# Mutations in a minibinder against a DUF559 domain-containing protein

The target is a DUF559 domain-containing protein from Erythrobacteraceae.

Target sequence: MADPQTLLWQHLKDTPKGLQFVRDHEAGGFVLPLYCAEAHLAIEVDDDPFKPKNDSERERWQEQHRVDIMQVPPSHVLRNASEVAAAILDIAGRRKERFAKIG

Starting binder sequence: HAFFEINGIPAYAIGGHIVLLVTDDKEVARKVFERMRKDAGILDIMVAFKKDSPYHSFVVPKKDAKAAAKVIKEVLEEEKKKKQ

The two are predicted to dock like this:
């Protein structure tokens, strides 16, 4: 059985709706598991997105590159990866349009 | 896209889900997340943290949106009283 991140990737690969996601993007000493540069959006599959991480490098990189990180629960992905992907794509699409207008 | 309010909380709809917007800091957003899980039993919560956006986005299934908004309102009212 594929892990939740791999299941989610199956729905985000191949540039769905014109939104290009990449896996395991290297970002200033850490890795973004799923990342769409045009939407300024990264996706992490995580049970507790608010767990204290004390990760100032990640926060500085996010601030510098204007990237928000969206945390999705692994159990939700396992139950319905296509539903999670649809929500991600809707949010990423809105963000891509927003950033296209300001850039 | 059309923004509306649920229980005074700004929101918008995306396929099968409602996005609820919280402008307060990350500590308040953490409290919101914990209470959605513990007090309302909402487990399918996706969270986008504000760095560029002016808000944290809480994405919940449509069926959970009213309960989620109630939690957000309660937490925000508590934090307002502490601040003031």
């Amino acid at each position: 059985m594929a892990d939740p991140q791999t299941l989610l990737w199956q729905h985000l690969k191949d540039t769905p709706k014109g939104l290009q996601f990449v896996r395991d993007h290297e970002a200033g000493g850490f890795v973004l598991p799923l990342y769409c540069a045009e939407a300024h959006l990264a996706i992490e599959v995580d049970d507790d997105p608010f767990k204290p991480k004390n990760d100032s490098e990640r926060e500085r990189w996010q601030e510098q590159h204007r990237v928000d990180i969206m945390q999705v629960p692994p159990s939700h992905v396992l139950r319905n990866a296509s539903e999670v992907a649809a929500a991600i794509l809707d949010i990423a699409g809105r963000r891509k349009e927003r950033f296209a207008k300001i850039g | 896209h059309a923004f509306f309010e649920i229980n005074g909380i700004p929101a918008y709809a995306i396929g099968g889900h409602i996005v609820l917007l919280v402008t307060d800091d990350k500590e308040v957003a953490r409290k919101v997340f914990e209470r959605m899980r513990k007090d309302a039993g909402i487990l399918d919560i996706m969270v986008a943290f504000k760095k560029d956006s002016p808000y944290h986005s809480f994405v919940v299934p449509k069926k959970d949106a009213k309960a989620a908004a109630k939690v957000i309102k309660e937490v925000l009212e508590e934090e307002k009283k502490k601040k003031q």

All structures and outcomes here are computed predictions, not laboratory measurements.

## Trial 1: M46Q

What happens when the binder's fourth strand takes M46Q? The modelled interaction gets much weaker, and the starting design remains the current lead. Methionine lies against target M70, V72 and A87, whereas the glutamine variant cannot be placed reliably. A polar amide probably suits this greasy patch poorly.

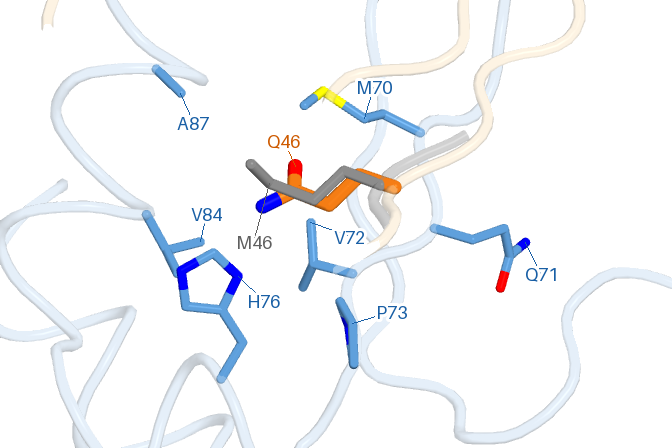
M46Q laid onto the earlier pose near target M70, V72 and A87, with the old side chain gray, the new one orange and target residues blue. The close-ups each come from a single predicted structure, whose polar contacts are dashed; the discussion ignores those that don't recur across predictions.

## Trial 2: D52N

Does removing a binder loop charge with D52N matter? It is predicted to be neutral and is not kept. Salt bridges to target R66 and R98 give way to hydrogen bonds with target D68 and the V67 backbone, perhaps an even trade.

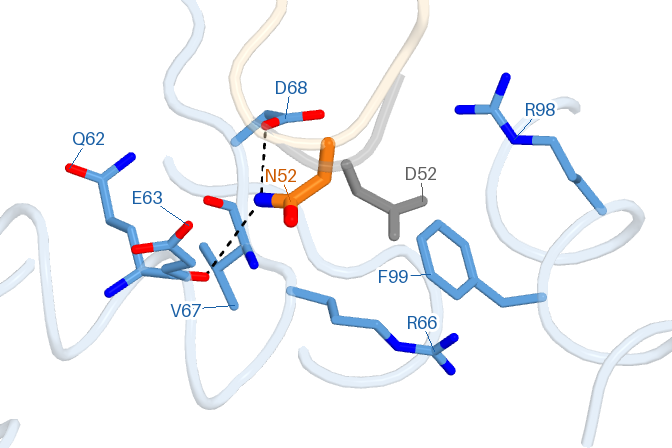
D52N near target R66, V67, D68 and R98.

## Trial 3: A48Y

How does A48Y, on the binder's fourth strand, fare? It is predicted to be beneficial and joins the current lead. Alanine touches target M70, while tyrosine reaches target I91 and R95 and hydrogen-bonds to the latter. That reach seems to outweigh contacts lost at binder K26 and D52.

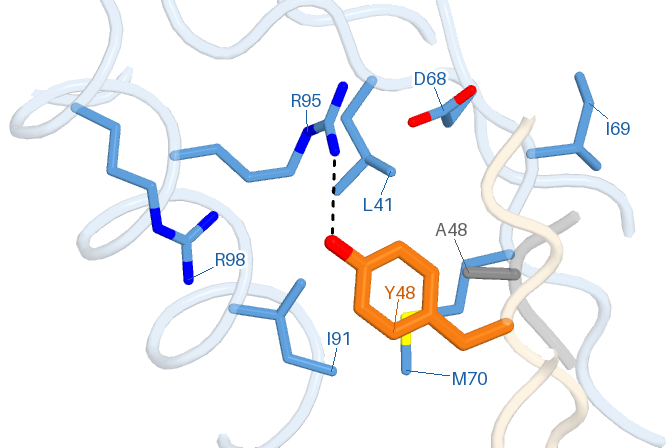
A48Y near target M70, I91 and R95.

## Trial 4: M46F and Y48R

What if that strand takes both M46F and Y48R? The modelled interaction gets weaker, so both are dropped. Phenylalanine touches more of the target, including P73, H76 and V84. Arginine loses tyrosine's contacts with target I91 and R95 and brings a positive charge near R95. Repulsion is plausible, but either mutation could be responsible.

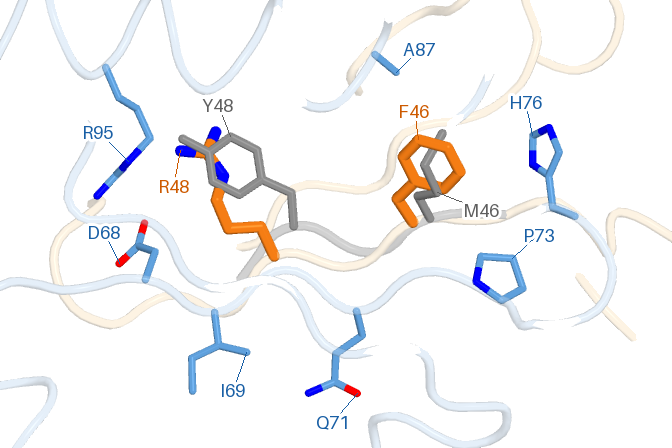
M46F and Y48R near target D68, P73, H76 and R95.

## Trial 5: A29M

What does A29M do in the binder's first helix? The modelled interaction gets much stronger, making this the current lead. Both residues touch target F50, but the long, flexible methionine probably covers the aromatic ring more fully than a methyl group can.

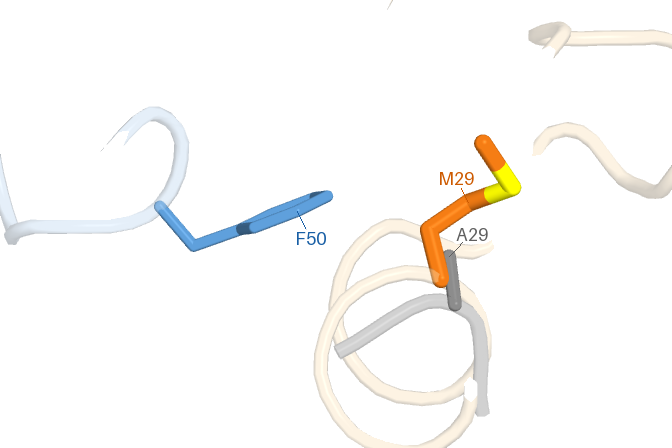
A29M beside target F50.

## Trial 6: F33H and L43Q

How about F33H in that helix, with L43Q in a binder loop? The pair is predicted to be neutral and is set aside. Histidine preserves the ring's contact with target P49 and F50, while binder position 43 only grazes the target with either side chain.

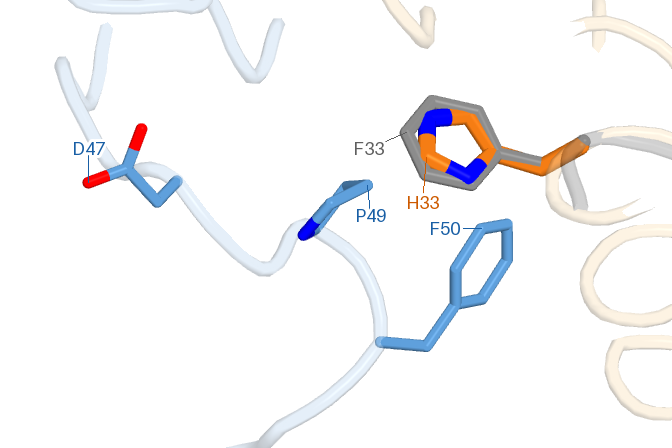
F33H near target D47, P49 and F50.

## Trial 7: I14W

What follows from I14W on the binder's second strand? It is predicted to be strongly deleterious and is discarded. Isoleucine fits against A87, D90 and I91 on a target helix. Tryptophan exchanges A87 for target R94, which binder Y12 stops touching. The large, rigid ring may crowd this site.

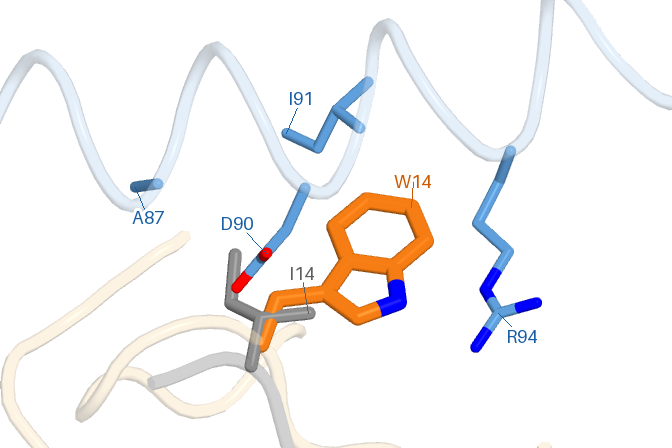
I14W near target A87, D90, I91 and R94.

## Trial 8: F33H

And F33H alone? The modelled interaction holds steady, and the current lead keeps F33. Either ring rests on target P49 and F50, suggesting that this contact tolerates a smaller, more polar ring.

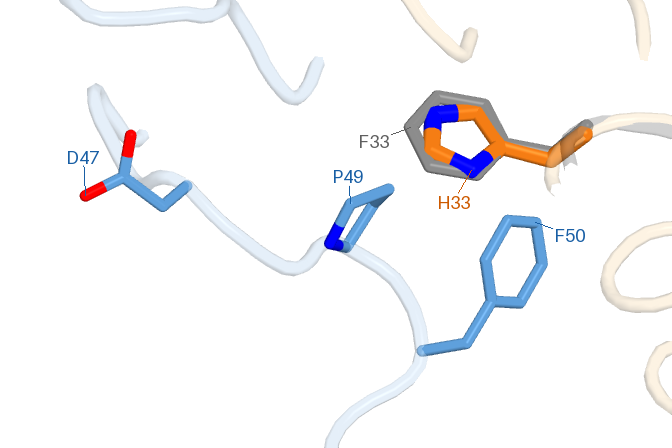
F33H alone, beside target P49 and F50.

## Trial 9: K26L

Does K26L, earlier in the binder's first helix, make a difference? The predicted effect is neutral, so lysine stays. Both side chains merely brush target F50, presumably leaving leucine little surface to bury.

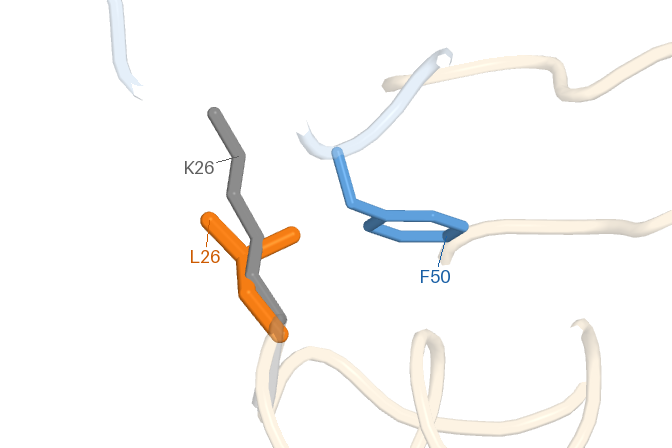
K26L near target F50.

## Trial 10: H17Y

What comes of H17Y on the binder's third strand? The modelled interaction is essentially unchanged, and histidine is retained. Tyrosine still lies against target E83 and A87 and adds a hydrogen bond to target H76. Losses elsewhere, including binder Y12 against target R94, may offset that gain.

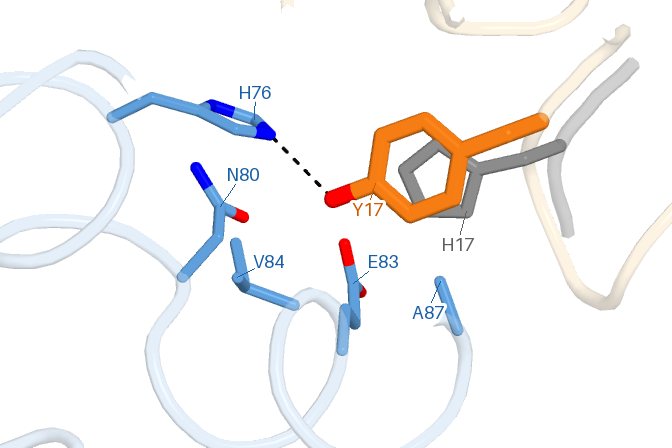
H17Y near target H76, E83 and A87.

## Trial 11: M46V

How does the binder's fourth strand respond to M46V? The mutation is predicted to be deleterious and is rejected. In the current lead, methionine reaches target V72 and A87; valine touches M70 and V72 instead. Being hydrophobic seems insufficient here, perhaps because a short, branched side chain cannot span the patch.

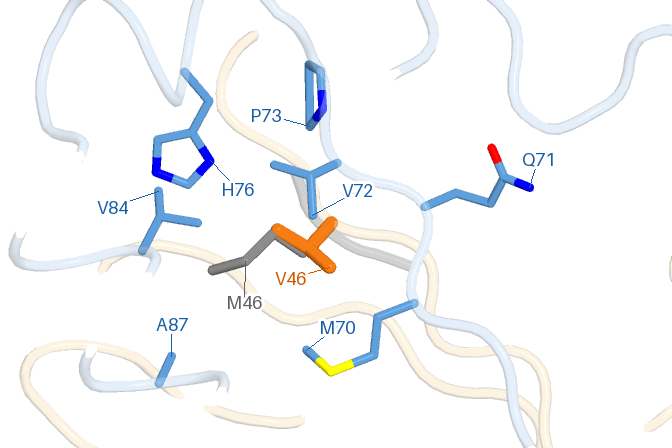
M46V near target M70, V72 and A87.

## Trial 12: I14M and K50I

What if I14M accompanies the binder loop mutation K50I? Together they are predicted to be neutral, and neither is kept. Binder position 50 touches target D68 either way. Methionine exchanges target A87 for R94, just as tryptophan does, so bulk looks a likelier explanation for I14W than losing A87 alone.

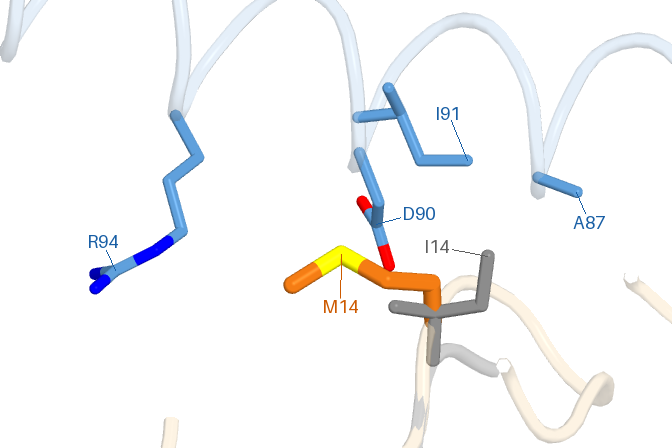
I14M near target A87, D90, I91 and R94.

## Trial 13: F58A

What is the effect of F58A on the binder's fifth strand? The modelled interaction weakens, so F58 stays. Its ring meets target F50, whereas alanine makes no lasting target contact. Phenylalanine probably helps the binder's first helix enclose F50, and it may also support the fold.

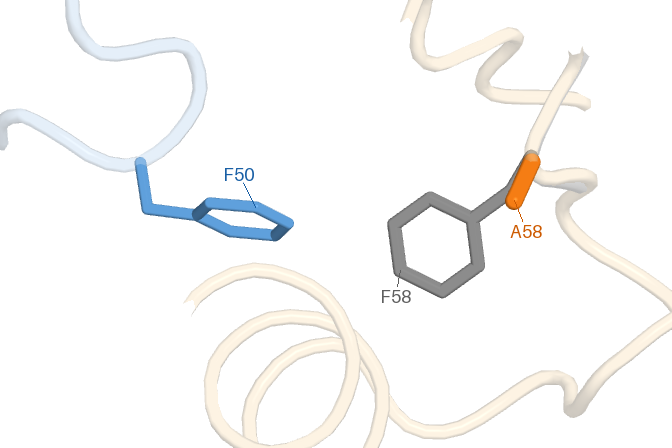
F58A beside target F50.

## Trial 14: A13S

Does adding a hydroxyl with A13S, on the binder's second strand, change anything? It is predicted to be neutral and is left out. The hydrogen bond to target R94 comes from the binder's backbone, which either residue supplies.

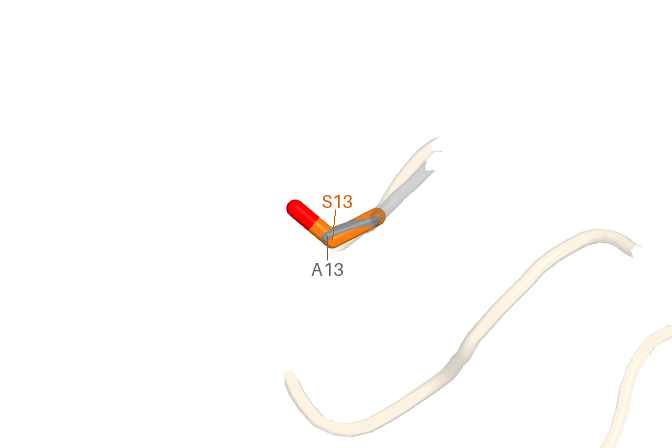
A13S, with no target residue close enough to be drawn.

## Trial 15: H17R

What about a positive charge on the binder's third strand, through H17R? The predicted effect is deleterious, and histidine remains. Arginine gains a salt bridge to target E83 and a hydrogen bond to target H76, but leaves target A87. Histidine and tyrosine both touch A87, so a ring's fit may matter more than added polar bonds.

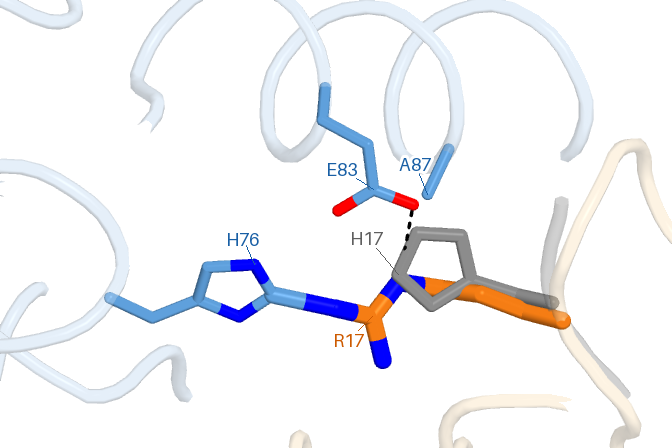
H17R near target H76, E83 and A87.

## Trial 16: I14V and G15P

How do I14V and G15P fare where the binder's second strand enters a loop? The modelled interaction gets stronger, and both enter the current lead. Valine keeps target A87 and D90 but gives up I91. Proline settles against target A86 and D90, where glycine only skims D90, and it may stiffen the loop. Binder H17 and M46 also gain contact with target H76. Neither mutation can be credited separately.

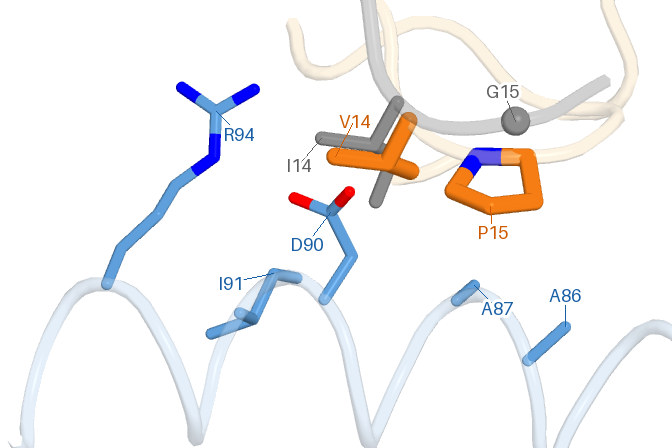
I14V and G15P near target A86, A87, D90 and I91.

## Trial 17: K51Y

What does K51Y do in the loop after the binder's fourth strand? The modelled interaction stays about level, so lysine is kept. Tyrosine adds contact with target R66 and V67 and preserves the backbone hydrogen bond to target D68. Meanwhile binder Y48 switches its hydrogen bond from target R95 to D68, and the changes may cancel.

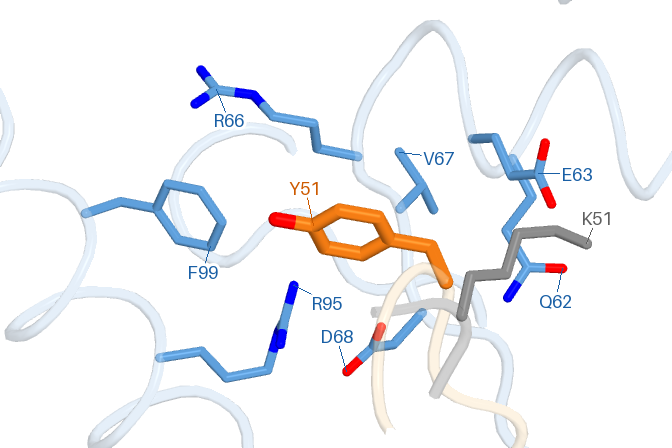
K51Y near target R66, V67, D68 and R95.

## Trial 18: D44I and Y48R

What happens when D44I, in a binder loop, is combined with Y48R? The pair is predicted to be strongly deleterious and is dropped. Isoleucine cannot form aspartate's salt bridge to target R79. Arginine only grazes target M70 and I91 and loses the hydrogen bond to target R95. Y48R appears in both deleterious pairs, which makes it suspect, but it is never tested alone.

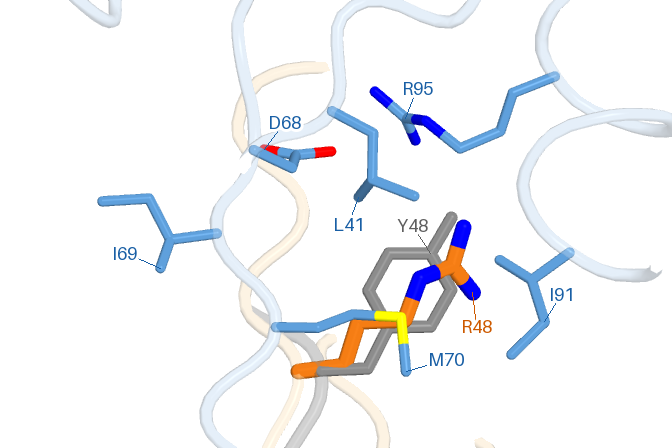
Y48R near target M70, I91 and R95.

## The final design: I14V, G15P, A29M and A48Y

The best design overall comes from trial 16, with a confidently predicted interface and a much stronger modelled interaction than the start.

Final binder sequence: HAFFEINGIPAYAVPGHIVLLVTDDKEVMRKVFERMRKDAGILDIMVYFKKDSPYHSFVVPKKDAKAAAKVIKEVLEEEKKKKQ

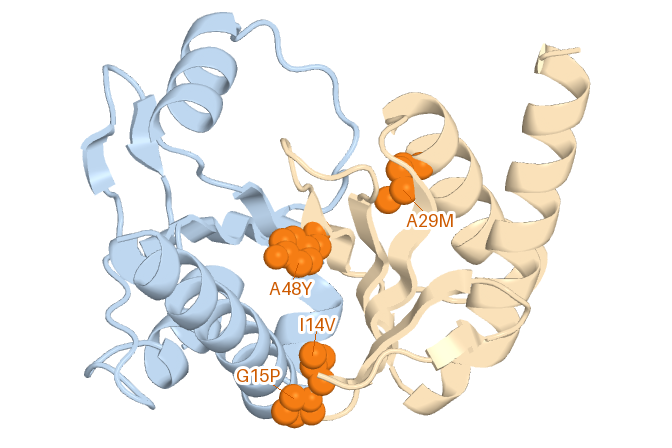
The final complex, with the target pale blue, the binder pale orange and the side chains changed by I14V, G15P, A29M and A48Y as orange spheres.

So what does this target want from a binder? The predictions favor a strand paired with the target's own, with binder V47 and F49 hydrogen-bonded to the backbone of target Q71 and I69. Along that strand they favor a long, nonpolar methionine at 46 and a tyrosine at 48 that reaches target I91 and R95. Around target F50, they favor methionine at binder 29 and phenylalanine at 58, with phenylalanine or histidine at 33. Against the target helix bearing A87 and D90, they favor compact valine and proline together at binder 14 and 15, and a ring at 17.

The predictions disfavor tryptophan at binder 14, arginine at 17, glutamine or valine at 46, alanine at 58, and Y48R combined with either M46F or D44I. They are largely indifferent to the mutations tried at binder 13, 26, 43 and 50 to 52, even where new contacts appear.